# Designing a minibinder for a protein-tyrosine-phosphatase

The target is a protein-tyrosine-phosphatase from Planctomycetota bacterium.

Target sequence: MTAKLNVLFVCTGNICRSPTAEYVLRAKALARGWSDEDLNIASAGTNPWSRGRGADSRSAAAARSRGYDLSGHVARPVEPEDFQLFDFILCMDGSNIEIMESIRPRSFSGTLELFLEYGSGDGPREVPDPYVGEAGFERVLDLIEDASEGFLDTLESRG

Starting binder sequence: RKYSLRVLLDYLRNPFYIFVEDGGDEESFEEFKEVIGELFKEQEIPDDVFKKVMEEVRKLVDKGDFSDETTRELRKKLDKILEEYKKRQ

The predicted pose of the binder on its target:
Amino acid sequence: MTAKLNVLFVCTGNICRSPTAEYVLRAKALARGWSDEDLNIASAGTNPWSRGRGADSRSAAAARSRGYDLSGHVARPVEPEDFQLFDFILCMDGSNIEIMESIRPRSFSGTLELFLEYGSGDGPREVPDPYVGEAGFERVLDLIEDASEGFLDTLESRG
Amino acid sequence: RKYSLRVLLDYLRNPFYIFVEDGGDEESFEEFKEVIGELFKEQEIPDDVFKKVMEEVRKLVDKGDFSDETTRELRKKLDKILEEYKKRQ
Repeated sequence: MTAKLNVLFVCTGNICRSPTAEYVLRAKALARGWSDEDLNIASAGTNPWSRGRGADSRSAAAARSRGYDLSGHVARPVEPEDFQLFDFILCMDGSNIEIMESIRPRSFSGTLELFLEYGSGDGPREVPDPYVGEAGFERVLDLIEDASEGFLDTLESRG
Repeated sequence: RKYSLRVLLDYLRNPFYIFVEDGGDEESFEEFKEVIGELFKEQEIPDDVFKKVMEEVRKLVDKGDFSDETTRELRKKLDKILEEYKKRQ
């Protein structure tokens, strides 16, 4: 009996990193034979003021060049209900973790951690923010693809 | 809850770059001011710190130069304002 897994990616604005992770993981999961009934994937931001915006055009362009279409993304903030709905809350960096821990209810029994914990080797533990110039959009996409593969590998090995 | 410096920097930088992306005009400046004003109110950050941030960003509106270099230099100035505030704590 396999329960549906619900995964939420979290970054600050929900316009670059977390929507990229959402669409990359969804595409890779589908390519491996996962269905929407097996794996529900979403993204949100810790900051509400990007609400309603689409994905950053530069993030979308980098993703599109690799076959990922982010055009359907609409930014939203994290809501209290997300802790009830999601089994995995995967954050891009330490500031995201700090905010999510500060609002985490006692009832939350899922996983709250950095997404790059699923990255390969000695890679970085945090996804730099390309929106504020910490890294290029291609580098961010590389990190996200790597951790997406590692996450799916982990899910498949556990069960 | 009082945010760490890291979170404050994140919450300042993100809206700042959205302001730049939206054109850096009077309307986008007022939206930035409202967002940062609410953040600083919730975090009990003194009005003099808020005024310093707004003064620096206003210069970008008046100058009209949104090159990557100018924007990056201003972002560093905004970072420093928050860093100096946190040192006084």

All structures and binding effects described here are predicted by computation, not measured in a laboratory.

1. With Y11L and N14H, both in the binder's first helix, predicted binding is essentially unchanged. Binder Tyr11 lies against target Thr12, Asn47 and Ile99 and hydrogen-bonds to the Thr46 backbone; the smaller leucine keeps only Ile99. At position 14, histidine retains the contact with target Thr12, reaches Tyr131 and hydrogen-bonds to Asp129. The losses and gains may offset each other, and the starting design remains the running best.

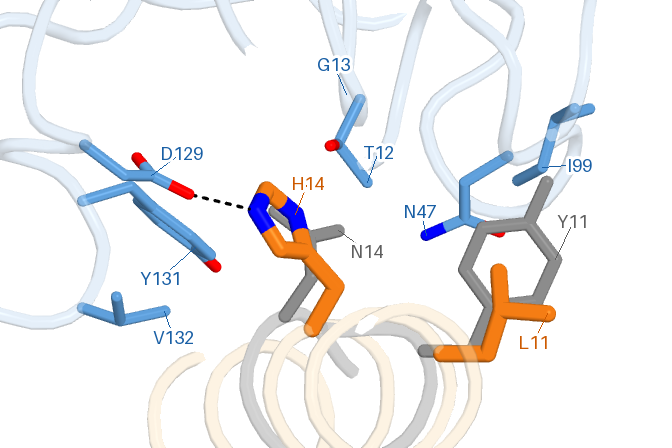
Y11L and N14H near target Thr12, Ile99, Asp129 and Tyr131, with old side chains in gray, new ones in orange and target residues in blue. The close-ups each come from a single predicted structure, whose polar contacts are dashed; a bond that most other predictions lack is treated as absent in the text.

2. Y17M, further along the same helix, leaves the modelled interaction about as strong as before. Methionine rests against target Tyr131 and Val132 as the tyrosine does, although the backbone hydrogen bond to Tyr131 disappears. A flexible hydrophobic side chain seems able to stand in for the ring, but the change is not kept.

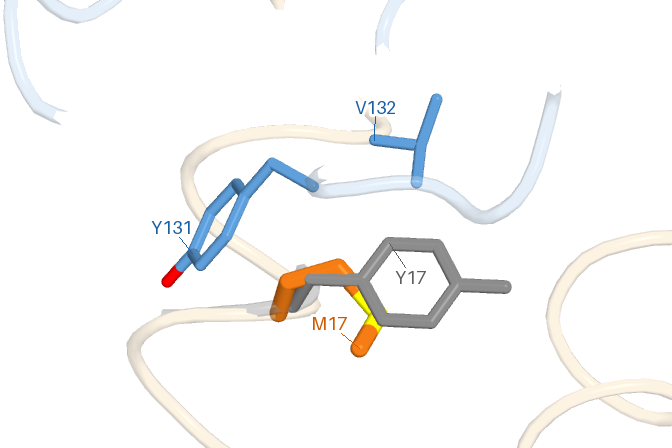
Y17M beside target Tyr131 and Val132.

3. The R6F design is predicted to bind much worse. Binder Arg6, in the first helix, lies along target Gly94 and Ser95 and forms a salt bridge with Glu126. Phenylalanine cannot pair with that acid, which may explain the loss, though the variant cannot be placed reliably enough to examine its contacts.

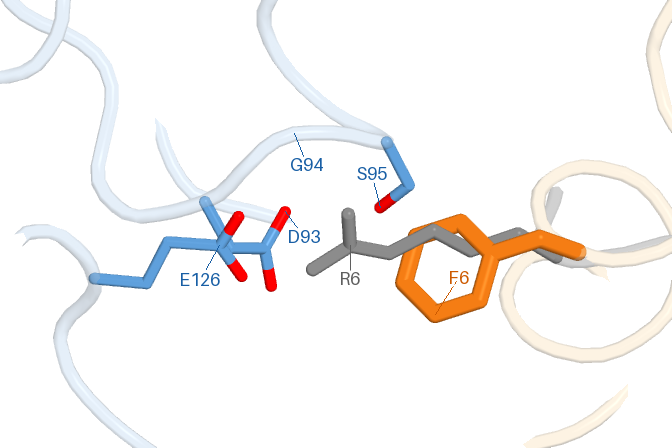
R6F with target Asp93, Gly94, Ser95 and Glu126.

4. Combining V7A and E21L makes the modelled interaction far weaker. Binder Val7 nestles against Ser95, Glu98 and Ile99 on a target helix, where alanine would fill less space. Binder Glu21, despite sitting near the like-charged target Asp56, makes a hydrogen bond to Tyr131 that a leucine side chain cannot. No dependable binding arrangement emerges, and either change could be responsible.

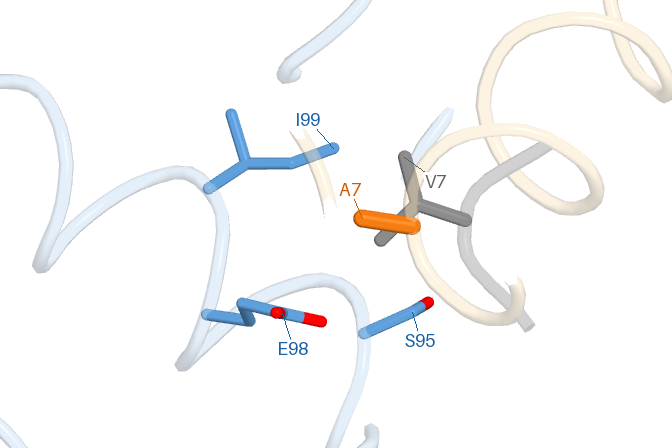
V7A next to target Ser95, Glu98 and Ile99.

5. With V35S in the second helix and R75E in the fourth, predicted binding is sharply reduced. Serine still meets target Trp49, but offers its ring less nonpolar surface than valine does. Position 75 only grazes target Val132 with either side chain. Elsewhere, binder Arg13 loses its salt bridge to target Glu134, perhaps because the charge reversal disturbs that region. The two changes' effects cannot be separated.

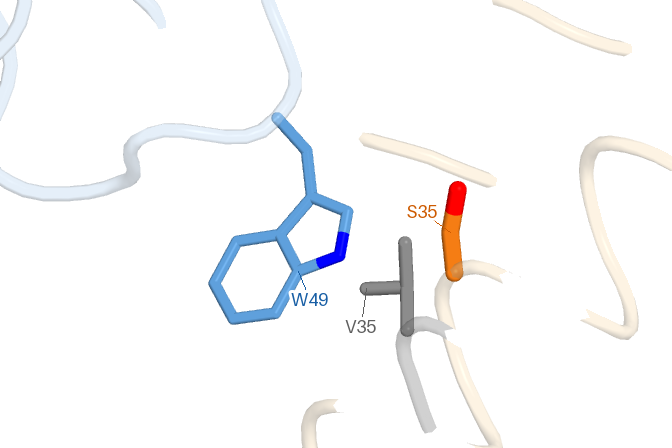
V35S beside target Trp49.

6. R6H is expected to give a weaker binder. Histidine preserves the contacts with target Gly94 and Ser95 but not the salt bridge to Glu126, and binder Arg13 slips off target Val132. Histidine is shorter than arginine and usually uncharged, so this result and design 3 suggest that reach and positive charge matter here.

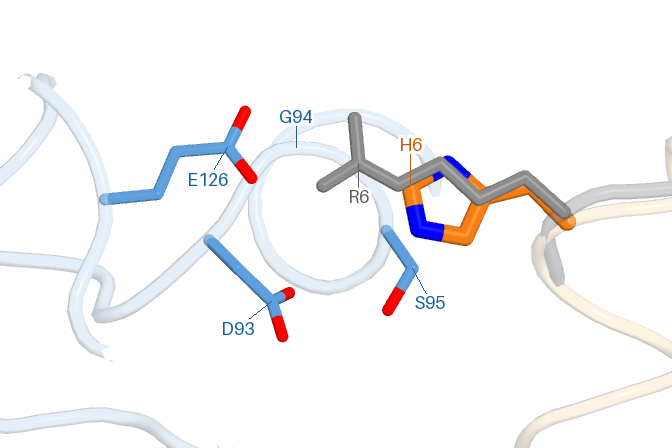
R6H with target Asp93, Gly94, Ser95 and Glu126.

7. A design carrying V7A, N14I and I18L is predicted to bind far worse. All three lie in the first helix: Val7 meets the target helix around Ile99, Asn14 touches target Thr12, and Ile18 contacts target Trp49 and Tyr131. The new complex is too uncertain to interpret. V7A also appears in design 4, which makes it a suspect without isolating it.

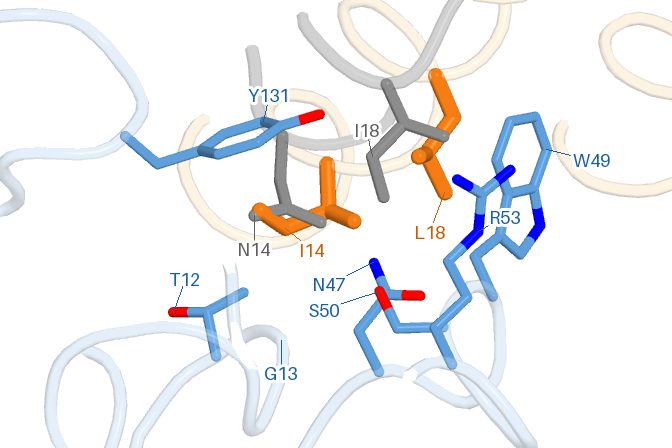
N14I and I18L among target Thr12, Asn47, Trp49 and Tyr131.

8. Y11F improves predicted binding. Removing the hydroxyl costs the hydrogen bond to the target Thr46 backbone, but the ring stays against Thr12 and Ile99 and trades its Asn47 contact for one with Thr46. Binder Asn14 also gains a hydrogen bond to target Asn47. The site seems to suit a ring without the polar tip, whereas leucine in design 1 covered less of it. This design becomes the running best.

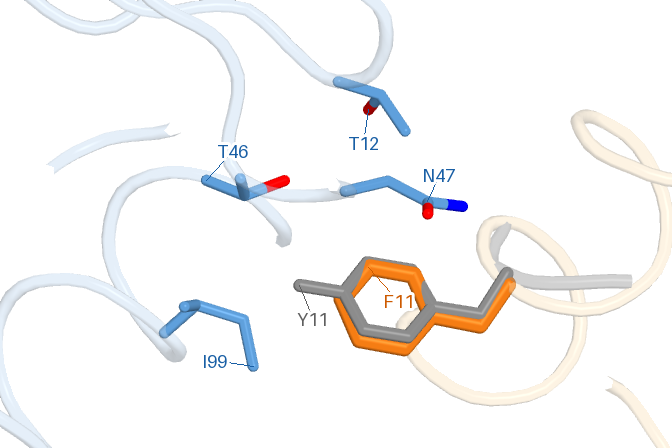
Y11F among target Thr12, Thr46, Asn47 and Ile99.

9. After E42S, in the second helix, the modelled interaction gets much weaker. Neither side chain makes lasting contact with the target. Binder Phe11 loses touch with target Thr12 while binder Glu21 settles against target Tyr131, but these shifts hardly explain so large a drop. Serine favors helices less than glutamate does, so the binder's own fold may be affected.

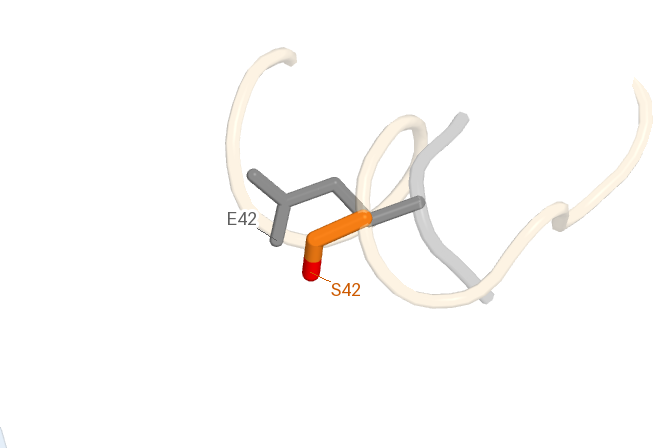
E42S, with no target residue close enough to be shown.

10. Predicted binding is about the same with R1H, in the binder's opening loop. Arg1 has no persistent target contact in the running best, while histidine leans against target Ser102. That peripheral contact appears to add little, and the change is not carried forward.

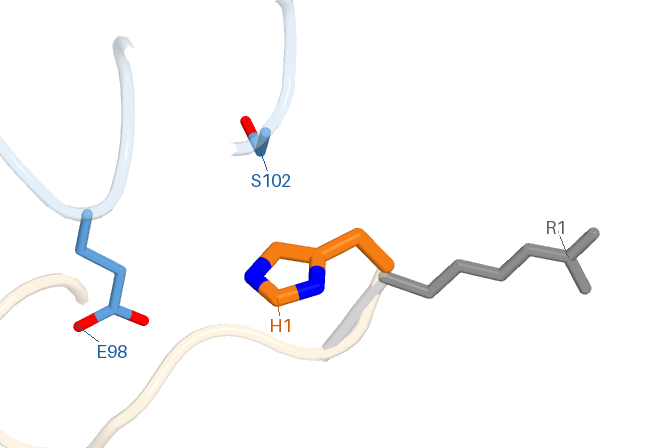
R1H near target Glu98 and Ser102.

11. With N14H and K87A, the design is expected to be a stronger binder. Histidine gives up the asparagine's hydrogen bond to target Asn47, keeps Thr12, and adds contact with Tyr131 and a hydrogen bond to Asp129. Position 87, in the fourth helix, stays clear of the target. A ring that also hydrogen-bonds plausibly suits these partly polar target loops, though N14H is not tested alone. Both changes join Y11F in the running best.

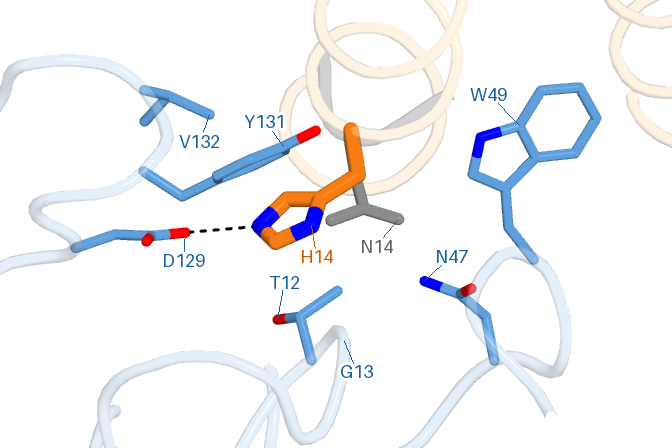
N14H among target Thr12, Asn47, Asp129 and Tyr131.

12. Together, S4T, R6Y and D10N greatly reduce predicted binding. In the opening loop, Thr4 keeps a side-chain hydrogen bond to target Glu98 but loses the backbone one. Tyr6 replaces the salt bridge to target Glu126 with a hydrogen bond. Binder Asp10, in the first helix, hydrogen-bonds to target Thr12 and Ser95, whereas asparagine merely brushes Ser95 and Asp129. Several polar anchors weaken at once, so no single change can be blamed.

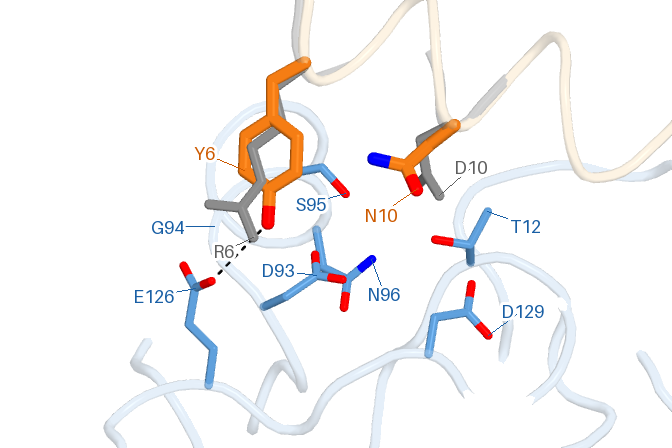
R6Y and D10N near target Thr12, Ser95, Glu126 and Asp129.

13. F32D is expected to make a far weaker binder. Phe32, in the binder's second helix, has no consistent target contact, and the variant yields no trustworthy complex, so contacts offer no explanation. One possibility is that the ring supports the binder's hydrophobic interior, where a charge would be costly.

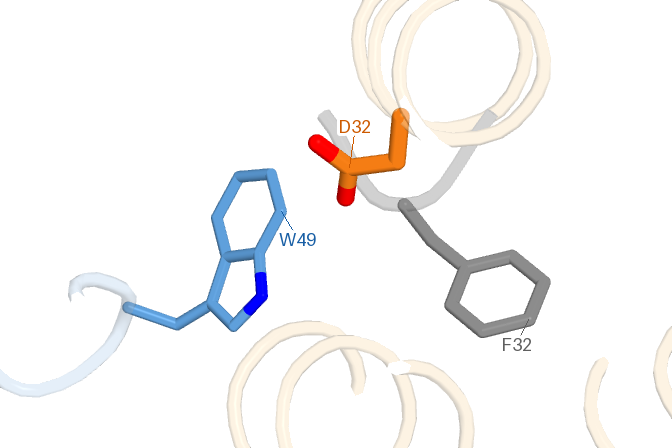
F32D with target Trp49.

14. The design with R13H, E21V and E31A is predicted to bind worse. In the first helix, His13 keeps target Val132 and gains contact and a backbone hydrogen bond with Tyr131, but loses the salt bridge to Glu134. Val21 leaves the target, ending both the proximity to Asp56 and the hydrogen bond to Tyr131. Position 31, in the second helix, makes no regular contact. Binder His14 and Ile18 also lose hydrogen bonds, and although binder Tyr17 gains one to target Asp56, the losses apparently outweigh the gains.

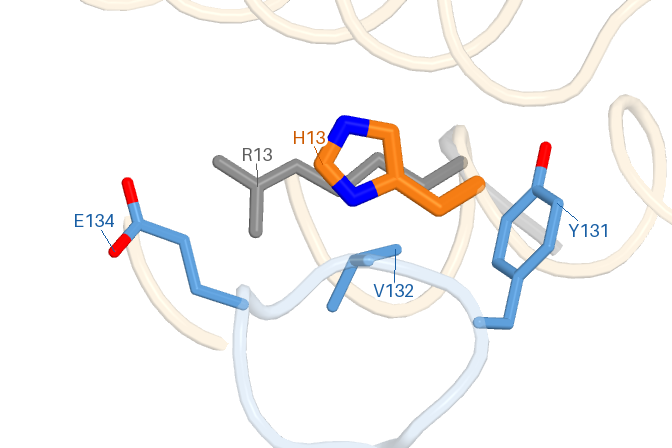
R13H beside target Tyr131, Val132 and Glu134.

15. D10Y makes the modelled interaction far weaker. Tyrosine touches target Ser95, Asp129 and Glu134 and hydrogen-bonds to Glu134, but gives up the aspartate's hydrogen bonds to Thr12 and Ser95. Those bonds, also lost with asparagine in design 12, seem to matter more than relieving the repulsion from target Asp129.

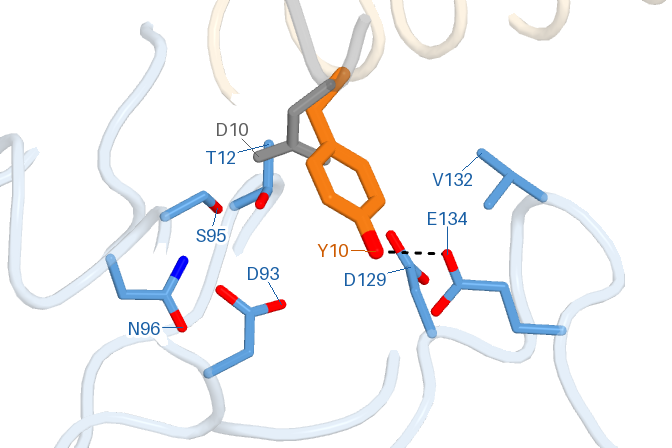
D10Y among target Thr12, Ser95, Asp129 and Glu134.

16. With S4A, predicted binding is greatly reduced. Alanine keeps the backbone hydrogen bond to target Glu98 but has no hydroxyl for the side-chain bond. Binder Asp10 also loses its hold on target Thr12, suggesting that the serine helps position the start of the first helix.

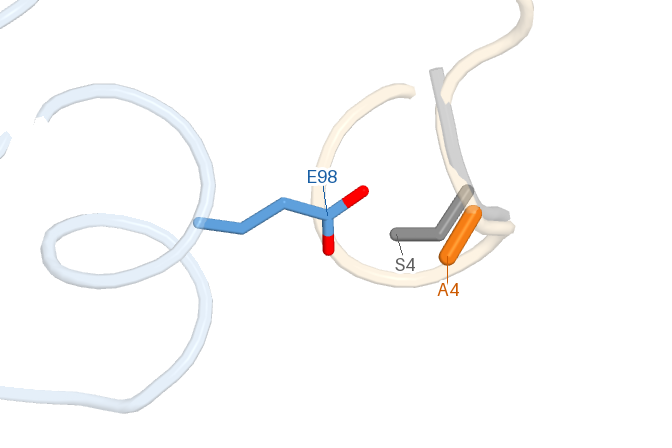
S4A beside target Glu98.

17. P15G, V35L and L60I together give a design predicted to bind better. In the first helix, Pro15 rests on target Trp49, which glycine scarcely reaches. The larger Leu35 keeps its contact with that ring, and position 60, in the third helix, stays away from the target. Binder His14 trades its hydrogen bond to target Asp129 for one to Ser50 and gains contact with Gly13. The binder may settle more snugly around Trp49, though no change is isolated. All three enter the running best.

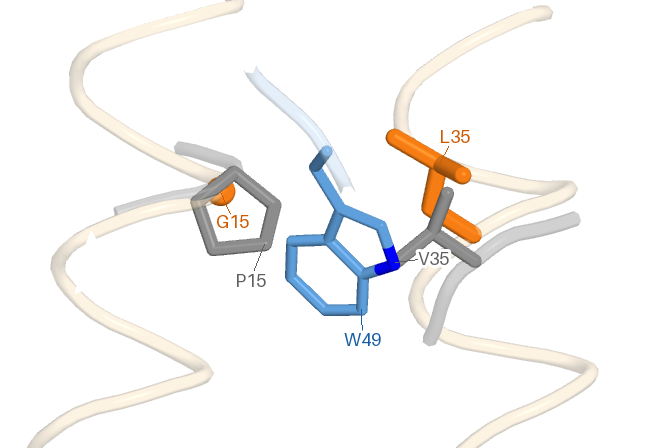
P15G and V35L around target Trp49.

18. With R6K, D10Y and H14K, the modelled interaction gets much weaker. Lysine keeps the charge at position 6 but may not reach target Glu126 as arginine does. Tyrosine again removes the carboxylate that bonds to target Thr12 and Ser95, and Lys14 lacks the ring that lies against target Thr12, Gly13 and Tyr131. The variant's placement is unresolved, and since D10Y alone causes a large predicted loss, neither lysine can be judged.

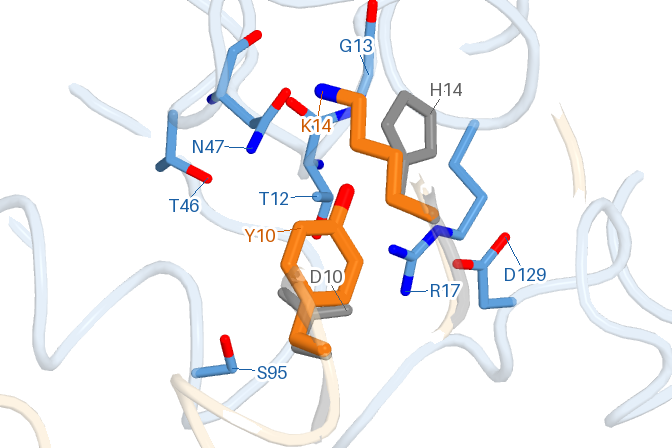
D10Y and H14K laid onto the earlier design's pose, near target Thr12, Gly13, Ser95 and Asp129.

The best design overall is design 17, which carries Y11F, N14H, P15G, V35L, L60I and K87A. It is predicted to bind far better than the starting design, with a confidently modelled interface.

Final binder sequence: RKYSLRVLLDFLRHGFYIFVEDGGDEESFEEFKELIGELFKEQEIPDDVFKKVMEEVRKIVDKGDFSDETTRELRKKLDKILEEYKARQ

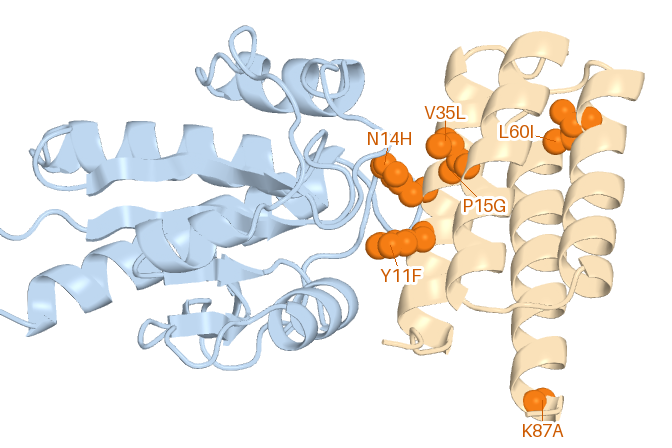
The final complex, with the target in pale blue, the binder in pale orange and side chains that differ from the start as orange spheres.

The predictions favor a binder whose first helix and preceding loop carry most of the interface, held by specific polar contacts. The best-supported anchors are binder Ser4 with target Glu98, Arg6 with target Glu126, and Asp10 with target Thr12 and Ser95, despite nearby target acids. Binder Arg13, Glu21 and Asp22 add links to target Glu134, Tyr131 and Arg53, respectively, though none is tested alone.

Between these anchors, the favored binder has phenylalanine at position 11 against target Thr12 and Ile99, with Val7 alongside, and histidine at 14 between target Thr12 and Tyr131. Position 17 accepts tyrosine or methionine against target Tyr131 and Val132. Target Trp49 is met by hydrophobic side chains from binder Ile18, Leu35, Ile36 and Leu39.

The predictions disfavor removing the hydroxyl at binder position 4, placing rings at 6 or 10, and making the F32D or E42S changes, even though those two positions have no steady hold on the target. Shrinking Val7 or making position 35 polar also looks risky, although that evidence comes only from combined changes.